# Editing a nanobody against a Pseudomonas 3'-5' exonuclease

The binder covers a patch of helices and loops on a Pseudomonas 3'-5' exonuclease, where aromatic side chains lie among small polar residues and charges of both signs. The binder is a nanobody (VHH), numbered sequentially along its chain, as is the target.

Target sequence, possibly one domain of the enzyme: MSKPRAEVAIDLETLSTSPAAKLLSIGAVAVCAATGQTIKFYTATSVASQPVRKTDASTLDWWSTQSPDARKAFDYAHSDECPTLAEGLTQLTDWLGKLGETHDVHVWGNGADFDIGILNHAYKEISPFVPWYFRNVRDMRTLYDITKRFGLEIKVPRVGTHHNALDDAQFQADVIMESLRQLDDLASQLRAADALAAELVGSA

Starting nanobody: EVQLVESGGGLVQAGGSLRLFCAASGFTFSDYDMAWLRQAPGKRREWVALIKDTGTTSYADSVKDRFTISRDNAKNTVSLQMNSLKPEDTAIYFCAREVRKRYDLWGQGTQVTVSS

Computed backbone of the complex, before any changes:
């Protein structure tokens, strides 16, 4: 029996837009379309453990303009209590691996060139492999483009704090699920129309 | 040229209202998130409000329920409606384009002064 799919929305907080960016946190939300079940993952990654990864002055400036509440991930990533990058990536690997025992895992970035690209680069520091199959990488920007072109209005509530990796990942997962729901509905409508058309031709 | 130009600043009494405008040119405005920031005398520039390309908005706690950010993609403008103004809202207000947690384009700023 084939495993049901799990769509895993991944969102990063970083100090650069480079593939070599320092990571501050990793948020991920896995959703199963068949059951609607969700499972969440979050870790921070210490800046001190990433001495050679890139920081952009413009991104630091951006963080400096944020309120104390919005800066929580930034502040924690500079603390002595924060896990290392290697520890955080290992935790993500374990979480995805456990999910992969029961599901066919597909990972999504917003865009994939950013979130998944940075993770691919960061994983080279601990492993020759990433914990996902390369053909199962998905891109929120492609989904947005397709749904827009087909005239679908994807409206989901945004809950939680903007610029929080887990809350942003949750929003992205909700967009994926609503998009799939609307696309499934369209497909059902098309099958019904085809069946009606075939009946009309057959009775003429 | 790629640019942002703010307008609508001025002097207003506490409790009053003011509407700021930011005109964008030289880029596909509807594809970008836009923010308002402000800098009070002697203080660091701080984020005030964000409106995403999708229309979703967010606000700093200090202005929540008093300020409303909006965009008009047909006119390439973003605006900030500021109600119930307080003396601590006195600042130079800047419009900025946000890309992946970076402000890569700034306006020159417009002064808002709230008298007690």
């Amino acid at each position: 029996m084939s495993k049901p799919r799990a769509e895993v929305a991944i969102d990063l907080e970083t100090l650069s837009t480079s593939p070599a960016a320092k990571l501050l946190s990793i948020g991920a939300v896995a959703v199963c379309a068949a059951t609607g079940q969700t499972i969440k993952f979050y870790t921070a990654t210490s800046v001190a453990s990433q001495p050679v990864r890139k920081t952009d002055a413009s991104t630091l400036d951006w963080w400096s303009t944020q309120s104390p509440d919005a800066r929580k991930a930034f502040d924690y990533a500079h603390s002595d209590e924060c896990p290392t990058l290697a520890e955080g990536l290992t935790q993500l690997t374990d979480w995805l691996g456990k999910l992969g025992e029961t599901h066919d895992v597909h990972v999504w970035g917003n865009g994939a060139d950013f979130d998944i690209g940075i993770l691919n680069h960061a994983y080279k520091e601990i492993s020759p492999f990433v914990p996902w199959y390369f053909r199962n990488v998905r891109d929120m920007r492609t989904l947005y483009d397709i749904t827009k072109r087909f005239g679908l209005e994807i409206k989901v509530p945004r809950v939680g704090t903007h610029h929080n990796a887990l809350d942003d990942a949750q929003f992205q997962a909700d967009v994926i699920m609503e998009s799939l729901r609307q696309l499934d509905d369209l497909a059902s409508q098309l099958r019904a129309a085809d069946a009606l058309a075939a009946e009309l031709v057959g009775s003429a | 040229e790629v640019q942002l130009v703010e307008s609508g600043g001025g002097l207003v009494q506490a409790g009053g209202s003011l509407r700021l405008f930011c005109a964008a040119s030289g880029f596909t405005f509807s594809d970008y998130d836009m923010a308002w920031l402000r800098q009070a005398p002697g203080k660091r520039r701080e984020w005030v409000a964000l409106i995403k390309d999708t229309g979703t908005t967010s606000y700093a706690d200090s202005v929540k329920d008093r300020f409303t950010i909006s965009r008009d993609n047909a006119k390439n403008t973003v605006s900030l409606q500021m109600n119930s103004l307080k003396p601590e809202d006195t600042a130079i207000y800047f419009c900025a384009r946000e890309v992946r947690k970076r402000y890569d384009l700034w306006g020159q700023g417009t002064q808002v002064t709230v008298s007690s």

Initially, the binder's CDR3 reaches the target around Trp62 and Asp113, its CDR2 lies against Arg158 and His162, and its framework meets Thr65. Each variant is built on the best design so far, called the template, and compared with it. Every structure and every change in binding described here comes from computation, not measurement.

## 1. T56M

The binder's Thr56, in CDR2, rests against Arg158 in a target loop. Replacing it with methionine is predicted to be neutral.

Met56 lies against the same arginine and finds no new partner, so the longer side chain seems to add little. The template keeps threonine.

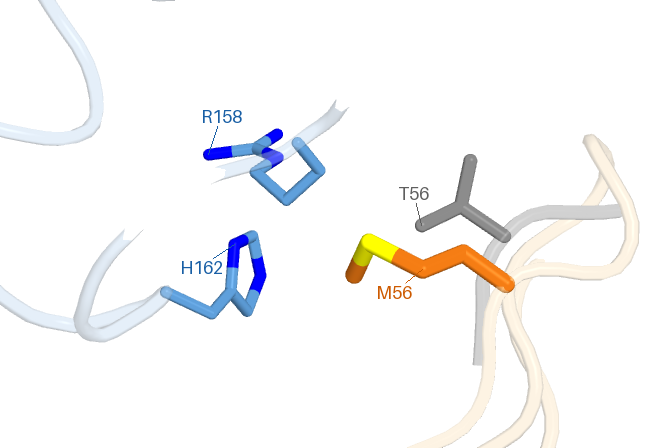
T56M beside target Arg158 and His162, with the old side chain in gray, the new one in orange and target residues in blue. The close-ups each come from a single predicted structure, whose polar contacts are dashed; only those that persist from model to model count as bonds in the text.

## 2. R102S

Arg102 in CDR3 touches the target's helical Ser58. With serine in its place, computed binding stays about level.

Ser102 preserves that contact, which suggests that arginine's charge and reach matter little here. The template is unchanged.

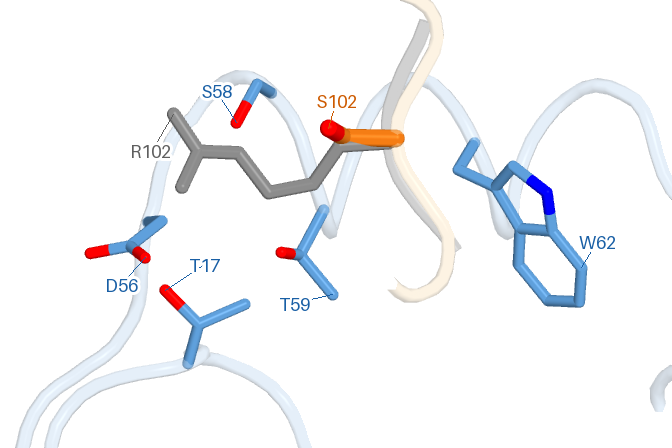
R102S with target Thr17, Ser58, Thr59 and Trp62.

## 3. K101I

Lys101 in CDR3 lies against the target's Trp62 and Glu13, forming a salt bridge with the latter. The edit to isoleucine is predicted to be beneficial.

Ile101 gives up the salt bridge and nestles against target Thr14, Thr59 and Trp62. A branched hydrocarbon probably suits the threonine methyl groups and the indole ring, and it avoids the cost of stripping water from a charge. This variant becomes the template.

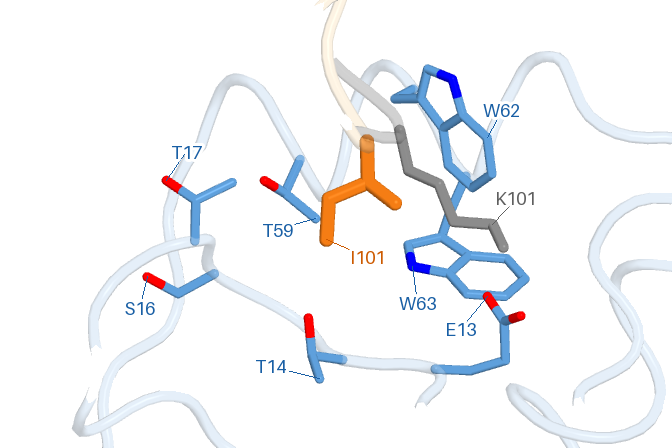
K101I among target Glu13, Thr14, Thr59 and Trp62.

## 4. E98I

Glu98 in CDR3 sits against the target's Trp62 and makes a hydrogen bond to it. When it becomes isoleucine, computed binding goes down sharply.

The variant has no reliable bound arrangement, so its contacts cannot be read. Isoleucine's side chain cannot accept a hydrogen bond, and losing that link is a plausible cause. Glu98 stays.

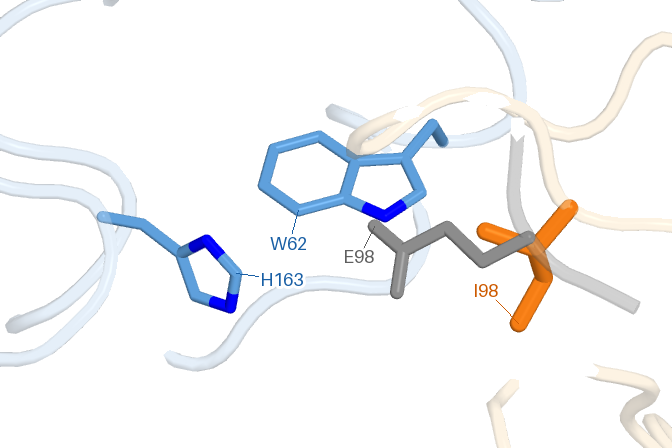
E98I near target Trp62 and His163.

## 5. Y103D

The binder's Tyr103, in CDR3, leans on target Trp62 and Thr65 and makes hydrogen bonds to Thr65 and Gln66. Aspartate here is predicted to be strongly deleterious.

The model cannot place this variant on the target with confidence. A short, charged side chain is presumably a poor substitute for a broad ring next to tryptophan. The template retains tyrosine.

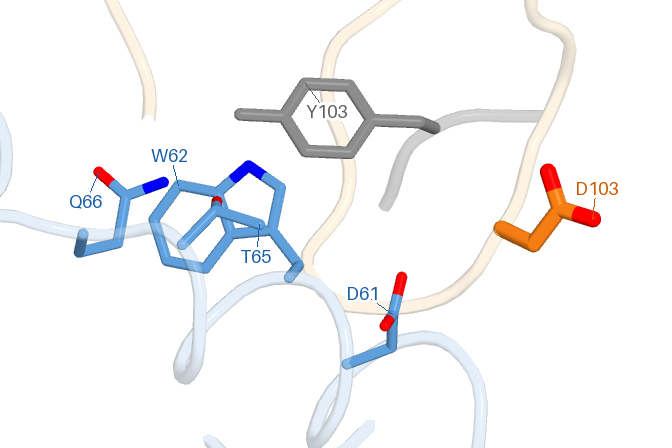
Y103D, with the variant laid onto the template's pose, beside target Trp62, Thr65 and Gln66.

## 6. K52E

Lys52 in CDR2 has no consistent contact with the target. On reversing its charge with glutamate, computed binding goes up.

Glu52 forms a salt bridge with target Arg158. The gain probably comes from placing an acid where a positive charge had been near this arginine. Elsewhere, the binder's Ile101 adds contact with target Thr17 and a backbone hydrogen bond to Thr59. The template now carries K101I and K52E.

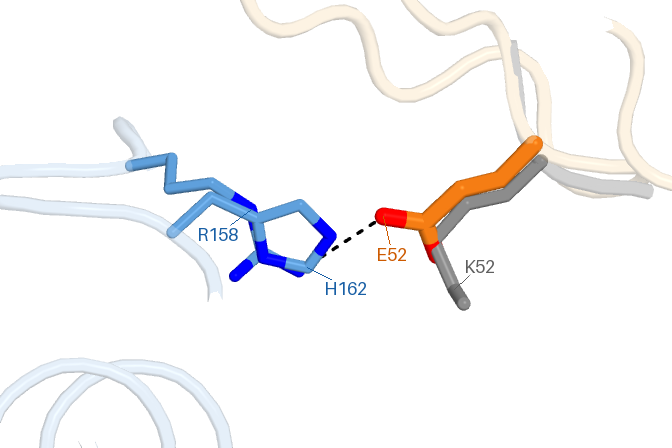
K52E with target Arg158 and His162.

## 7. I101D

The binder's Ile101 now touches target Thr14, Thr17, Thr59 and Trp62, with its backbone bonded to Thr59. Changing it to aspartate sends computed binding far down.

Asp101 still meets Trp62, but loses the threonines and sits close to the target's negatively charged Glu13. Repulsion and lost packing likely act together. New contacts from binder Glu98 to target His163 and from binder Arg102 to target Thr17 do not compensate. Ile101 is kept.

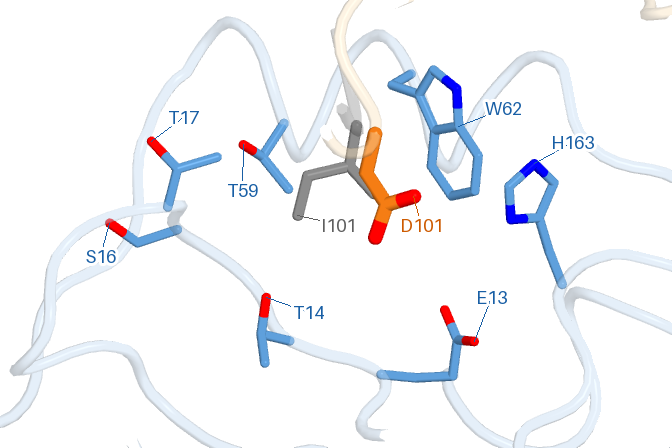
I101D among target Glu13, Thr14, Thr17, Thr59 and Trp62.

## 8. I101R

The same isoleucine, seated between the target's threonines and Trp62, is replaced by arginine. The edit is predicted to be deleterious.

Arg101 keeps Trp62 and forms salt bridges with target Glu13 and Asp168, but leaves the threonines. Binder Trp47 gains contact with target His162 and binder Asp53 pairs with target Arg141, while binder Arg100 loses target Thr17. A positive charge seems better tolerated than a negative one, yet its salt bridges appear to be worth less than a close nonpolar fit. The template stands.

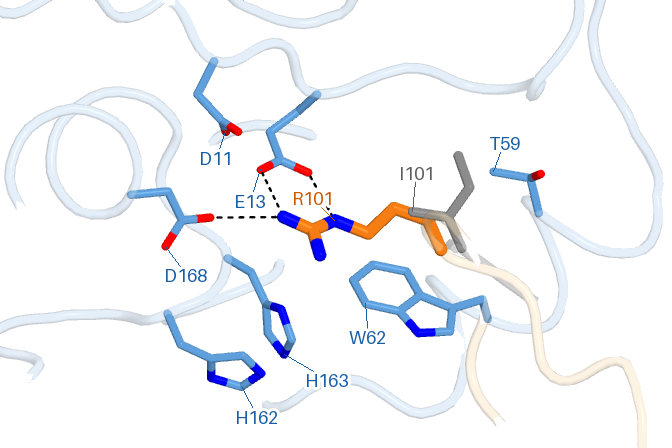
I101R with target Glu13, Trp62 and Asp168.

## 9. Y103T

Threonine takes the place of the binder's Tyr103, which spans target Trp62, Thr65 and Gln66. A large drop in computed binding follows.

Thr103 only grazes Trp62, and binder Glu98 also loses its packing against that ring. Binder Arg44 comes near the like charge of target Arg71, while binder Thr56 picks up contact with target Arg158. Threonine has a hydroxyl but is probably too short to do the ring's work. The edit is dropped.

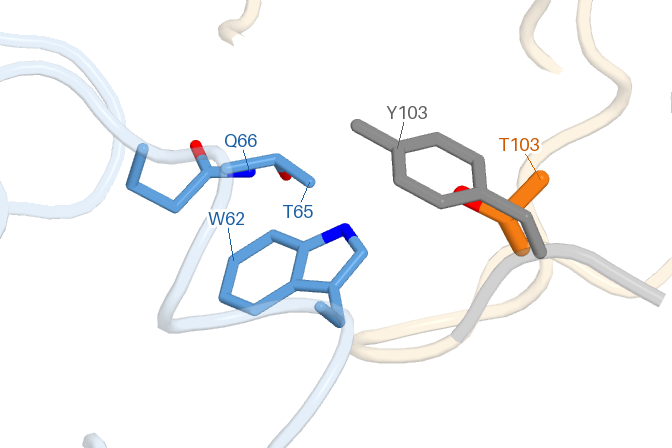
Y103T beside target Trp62, Thr65 and Gln66.

## 10. S30G, E52M and I101K

The binder's Ser30, in CDR1, has no lasting target contact, Glu52 pairs with target Arg158, and Ile101 sits against the threonines and Trp62. With these changed to glycine, methionine and lysine, respectively, computed binding goes down.

Gly30 also makes no lasting contact, and Met52 only brushes Arg158. Lys101 restores the salt bridge to target Glu13, touches Trp62 and Phe114, and keeps the backbone bond to Thr59, but no longer packs against the threonines. Binder Glu98 gains a hydrogen bond to target His163, and binder Arg100 loses target Thr17.

Giving up Glu52 and Ile101 fits the decline, given variants 3 and 6, though the individual edits cannot be weighed here. None is carried forward.

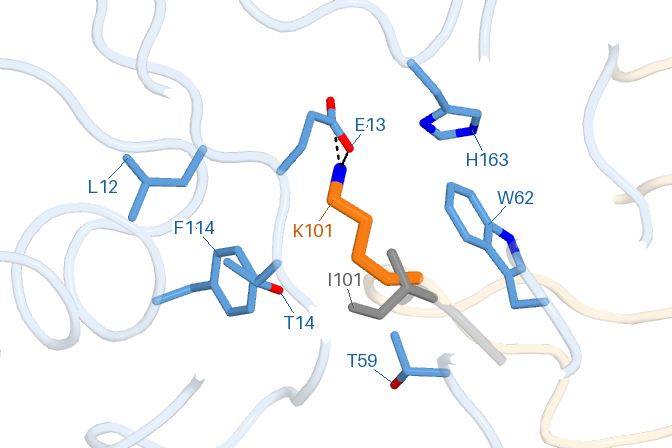
The I101K edit of this variant, with target Glu13, Thr59, Trp62 and Phe114.

## 11. R102G

The binder's Arg102, against target Ser58, becomes glycine. This is predicted to be highly deleterious.

Gly102 loses Ser58 and makes only glancing contact with target Trp62. Since serine was tolerated, the missing charge is an unlikely explanation. The position may need at least a small side chain, either to touch the helix or to restrain the CDR3 backbone. The template is unchanged.

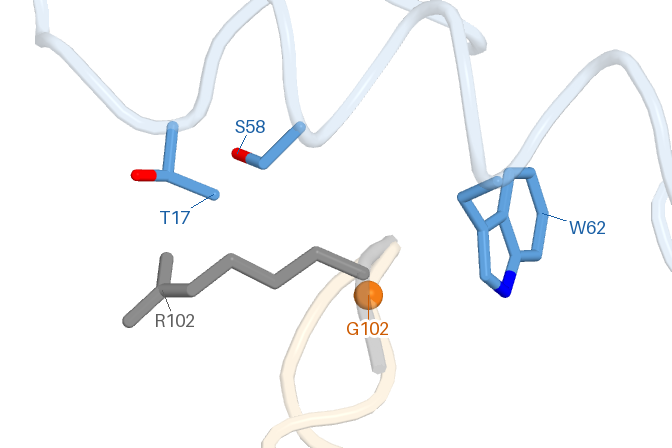
R102G near target Thr17, Ser58 and Trp62.

## 12. M34I, L50V and R102V

In the binder, Met34 of CDR1 has no regular target contact, Leu50 of CDR2 rests on target His162, and Arg102 touches target Ser58. The edits put in isoleucine, valine and valine, respectively. Together they are predicted to be beneficial.

Ile34 likewise has no regular contact, Val50 hardly reaches His162, and Val102 keeps Ser58. Binder Asp53 gains a salt bridge with target Arg141, while binder Ile101 loses its backbone bond to Thr59.

These contacts do not clearly explain the gain. The branched side chains might steady the loops, but no single edit can be credited. All three enter the template.

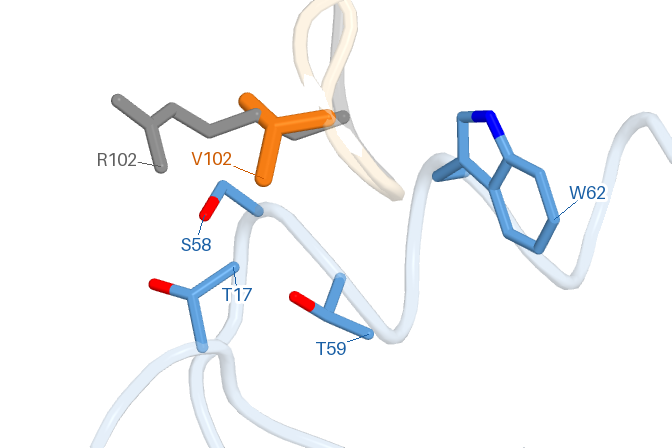
The R102V edit of this variant, with target Thr17, Ser58, Thr59 and Trp62.

## 13. Y103G

In the new template, Tyr103 still lies on target Trp62 and Thr65 and bonds to Thr65 and Gln66. Reducing it to glycine makes computed binding go down steeply.

No dependable model of the complex emerges. Removing the whole side chain likely leaves this part of the helix uncovered, and may also loosen CDR3. Tyrosine remains.

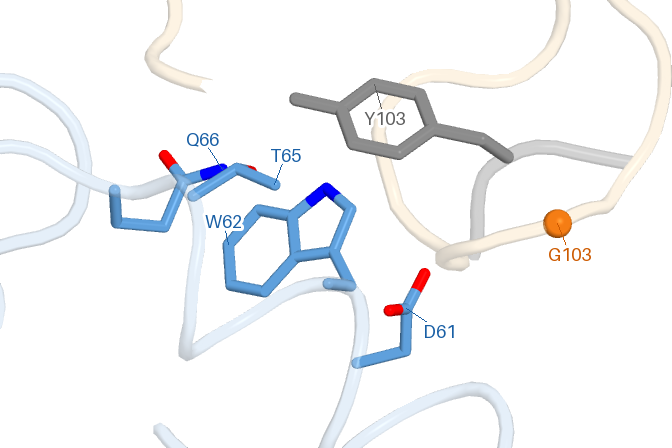
Y103G, with the variant laid onto the template's pose, near target Trp62, Thr65 and Gln66.

## 14. E98I

The binder's Glu98, still touching and hydrogen-bonded to target Trp62, is changed to isoleucine in the current template. The edit is predicted to be severely deleterious.

This time the contacts can be read, and Ile98 scarcely meets Trp62. Position 98 appears to need a polar partner for the tryptophan, even though isoleucine suits position 101 beside the same ring. Glu98 is retained.

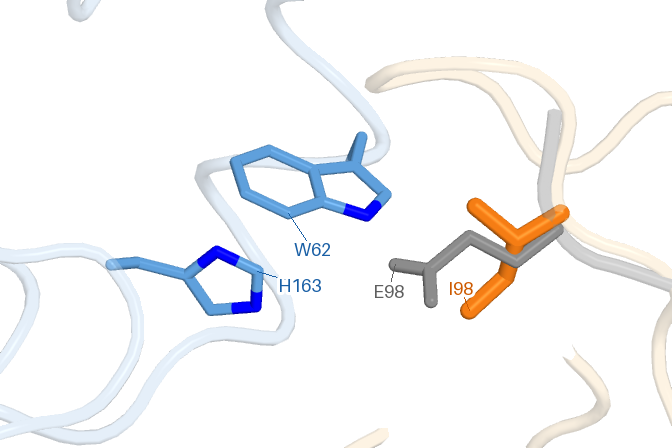
E98I in the current template, beside target Trp62 and His163.

## 15. Y103V

Valine replaces the binder's Tyr103, which contacts target Trp62, Thr65 and Gln66. Computed binding goes down.

Val103 makes only marginal contact with Trp62, so nonpolar character alone seems insufficient without the ring's reach. The loss is milder than with threonine, although the templates differ and the contacts do not explain the gap. The edit is not kept.

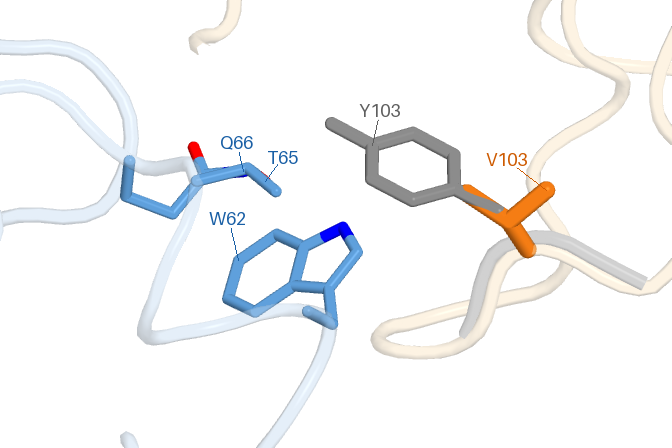
Y103V with target Trp62, Thr65 and Gln66.

## 16. Y103F

Phenylalanine removes just the hydroxyl from the binder's Tyr103, which packs against target Trp62 and Thr65 and bonds to Thr65 and Gln66. The result is predicted to be neutral.

Phe103 keeps the packing without the hydrogen bonds. Together with the smaller replacements, this points to the aromatic ring as the main contributor. The template keeps tyrosine.

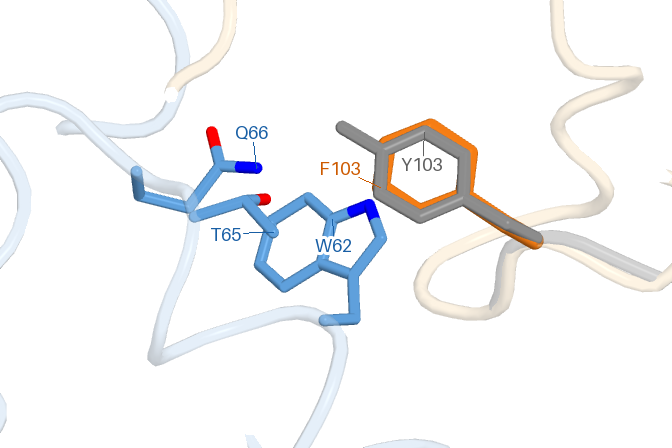
Y103F against target Trp62, Thr65 and Gln66.

## What this target wants from a binder

The best design is variant 12, carrying M34I, L50V, K52E, K101I and R102V. Its computed binding is far above that of the starting nanobody, and its interface is modelled with confidence.

Final sequence: EVQLVESGGGLVQAGGSLRLFCAASGFTFSDYDIAWLRQAPGKRREWVAVIEDTGTTSYADSVKDRFTISRDNAKNTVSLQMNSLKPEDTAIYFCAREVRIVYDLWGQGTQVTVSS

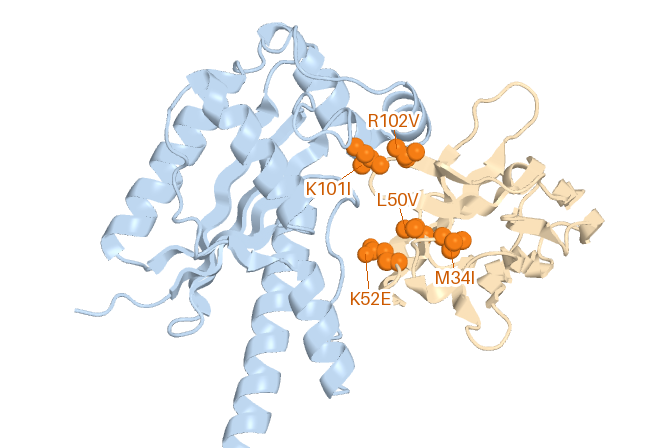
The whole final complex, with the target in pale blue, the binder in pale orange and side chains that differ from the start as orange spheres.

The predictions favor a CDR3 fitted around the target's Trp62. Binder position 103 wants an aromatic ring, tyrosine or phenylalanine. Position 98 does much better with hydrogen-bonding glutamate than with isoleucine, the only alternative tried. Position 101 prefers branched, nonpolar isoleucine against target Thr14, Thr17, Thr59 and Trp62, even over residues that form salt bridges. Position 102 accepts varied side chains against target Ser58.

In CDR2, the predictions favor an acid at position 52 to pair with target Arg158, while position 56 takes threonine or methionine. The final model also has salt bridges from binder Asp53 to target Arg141 and from binder Arg100 to target Asp113, and framework Leu37 and Trp47 meet target Thr65. These binder residues were never edited, so their importance is untested. The same holds for binder Arg44 and Asp61, which lie near the like charges of target Arg71 and Asp69.

The changes to avoid, by these predictions, are small side chains at 103, isoleucine at 98, glycine at 102, and a charge at 101, above all a negative one beside the target's Glu13.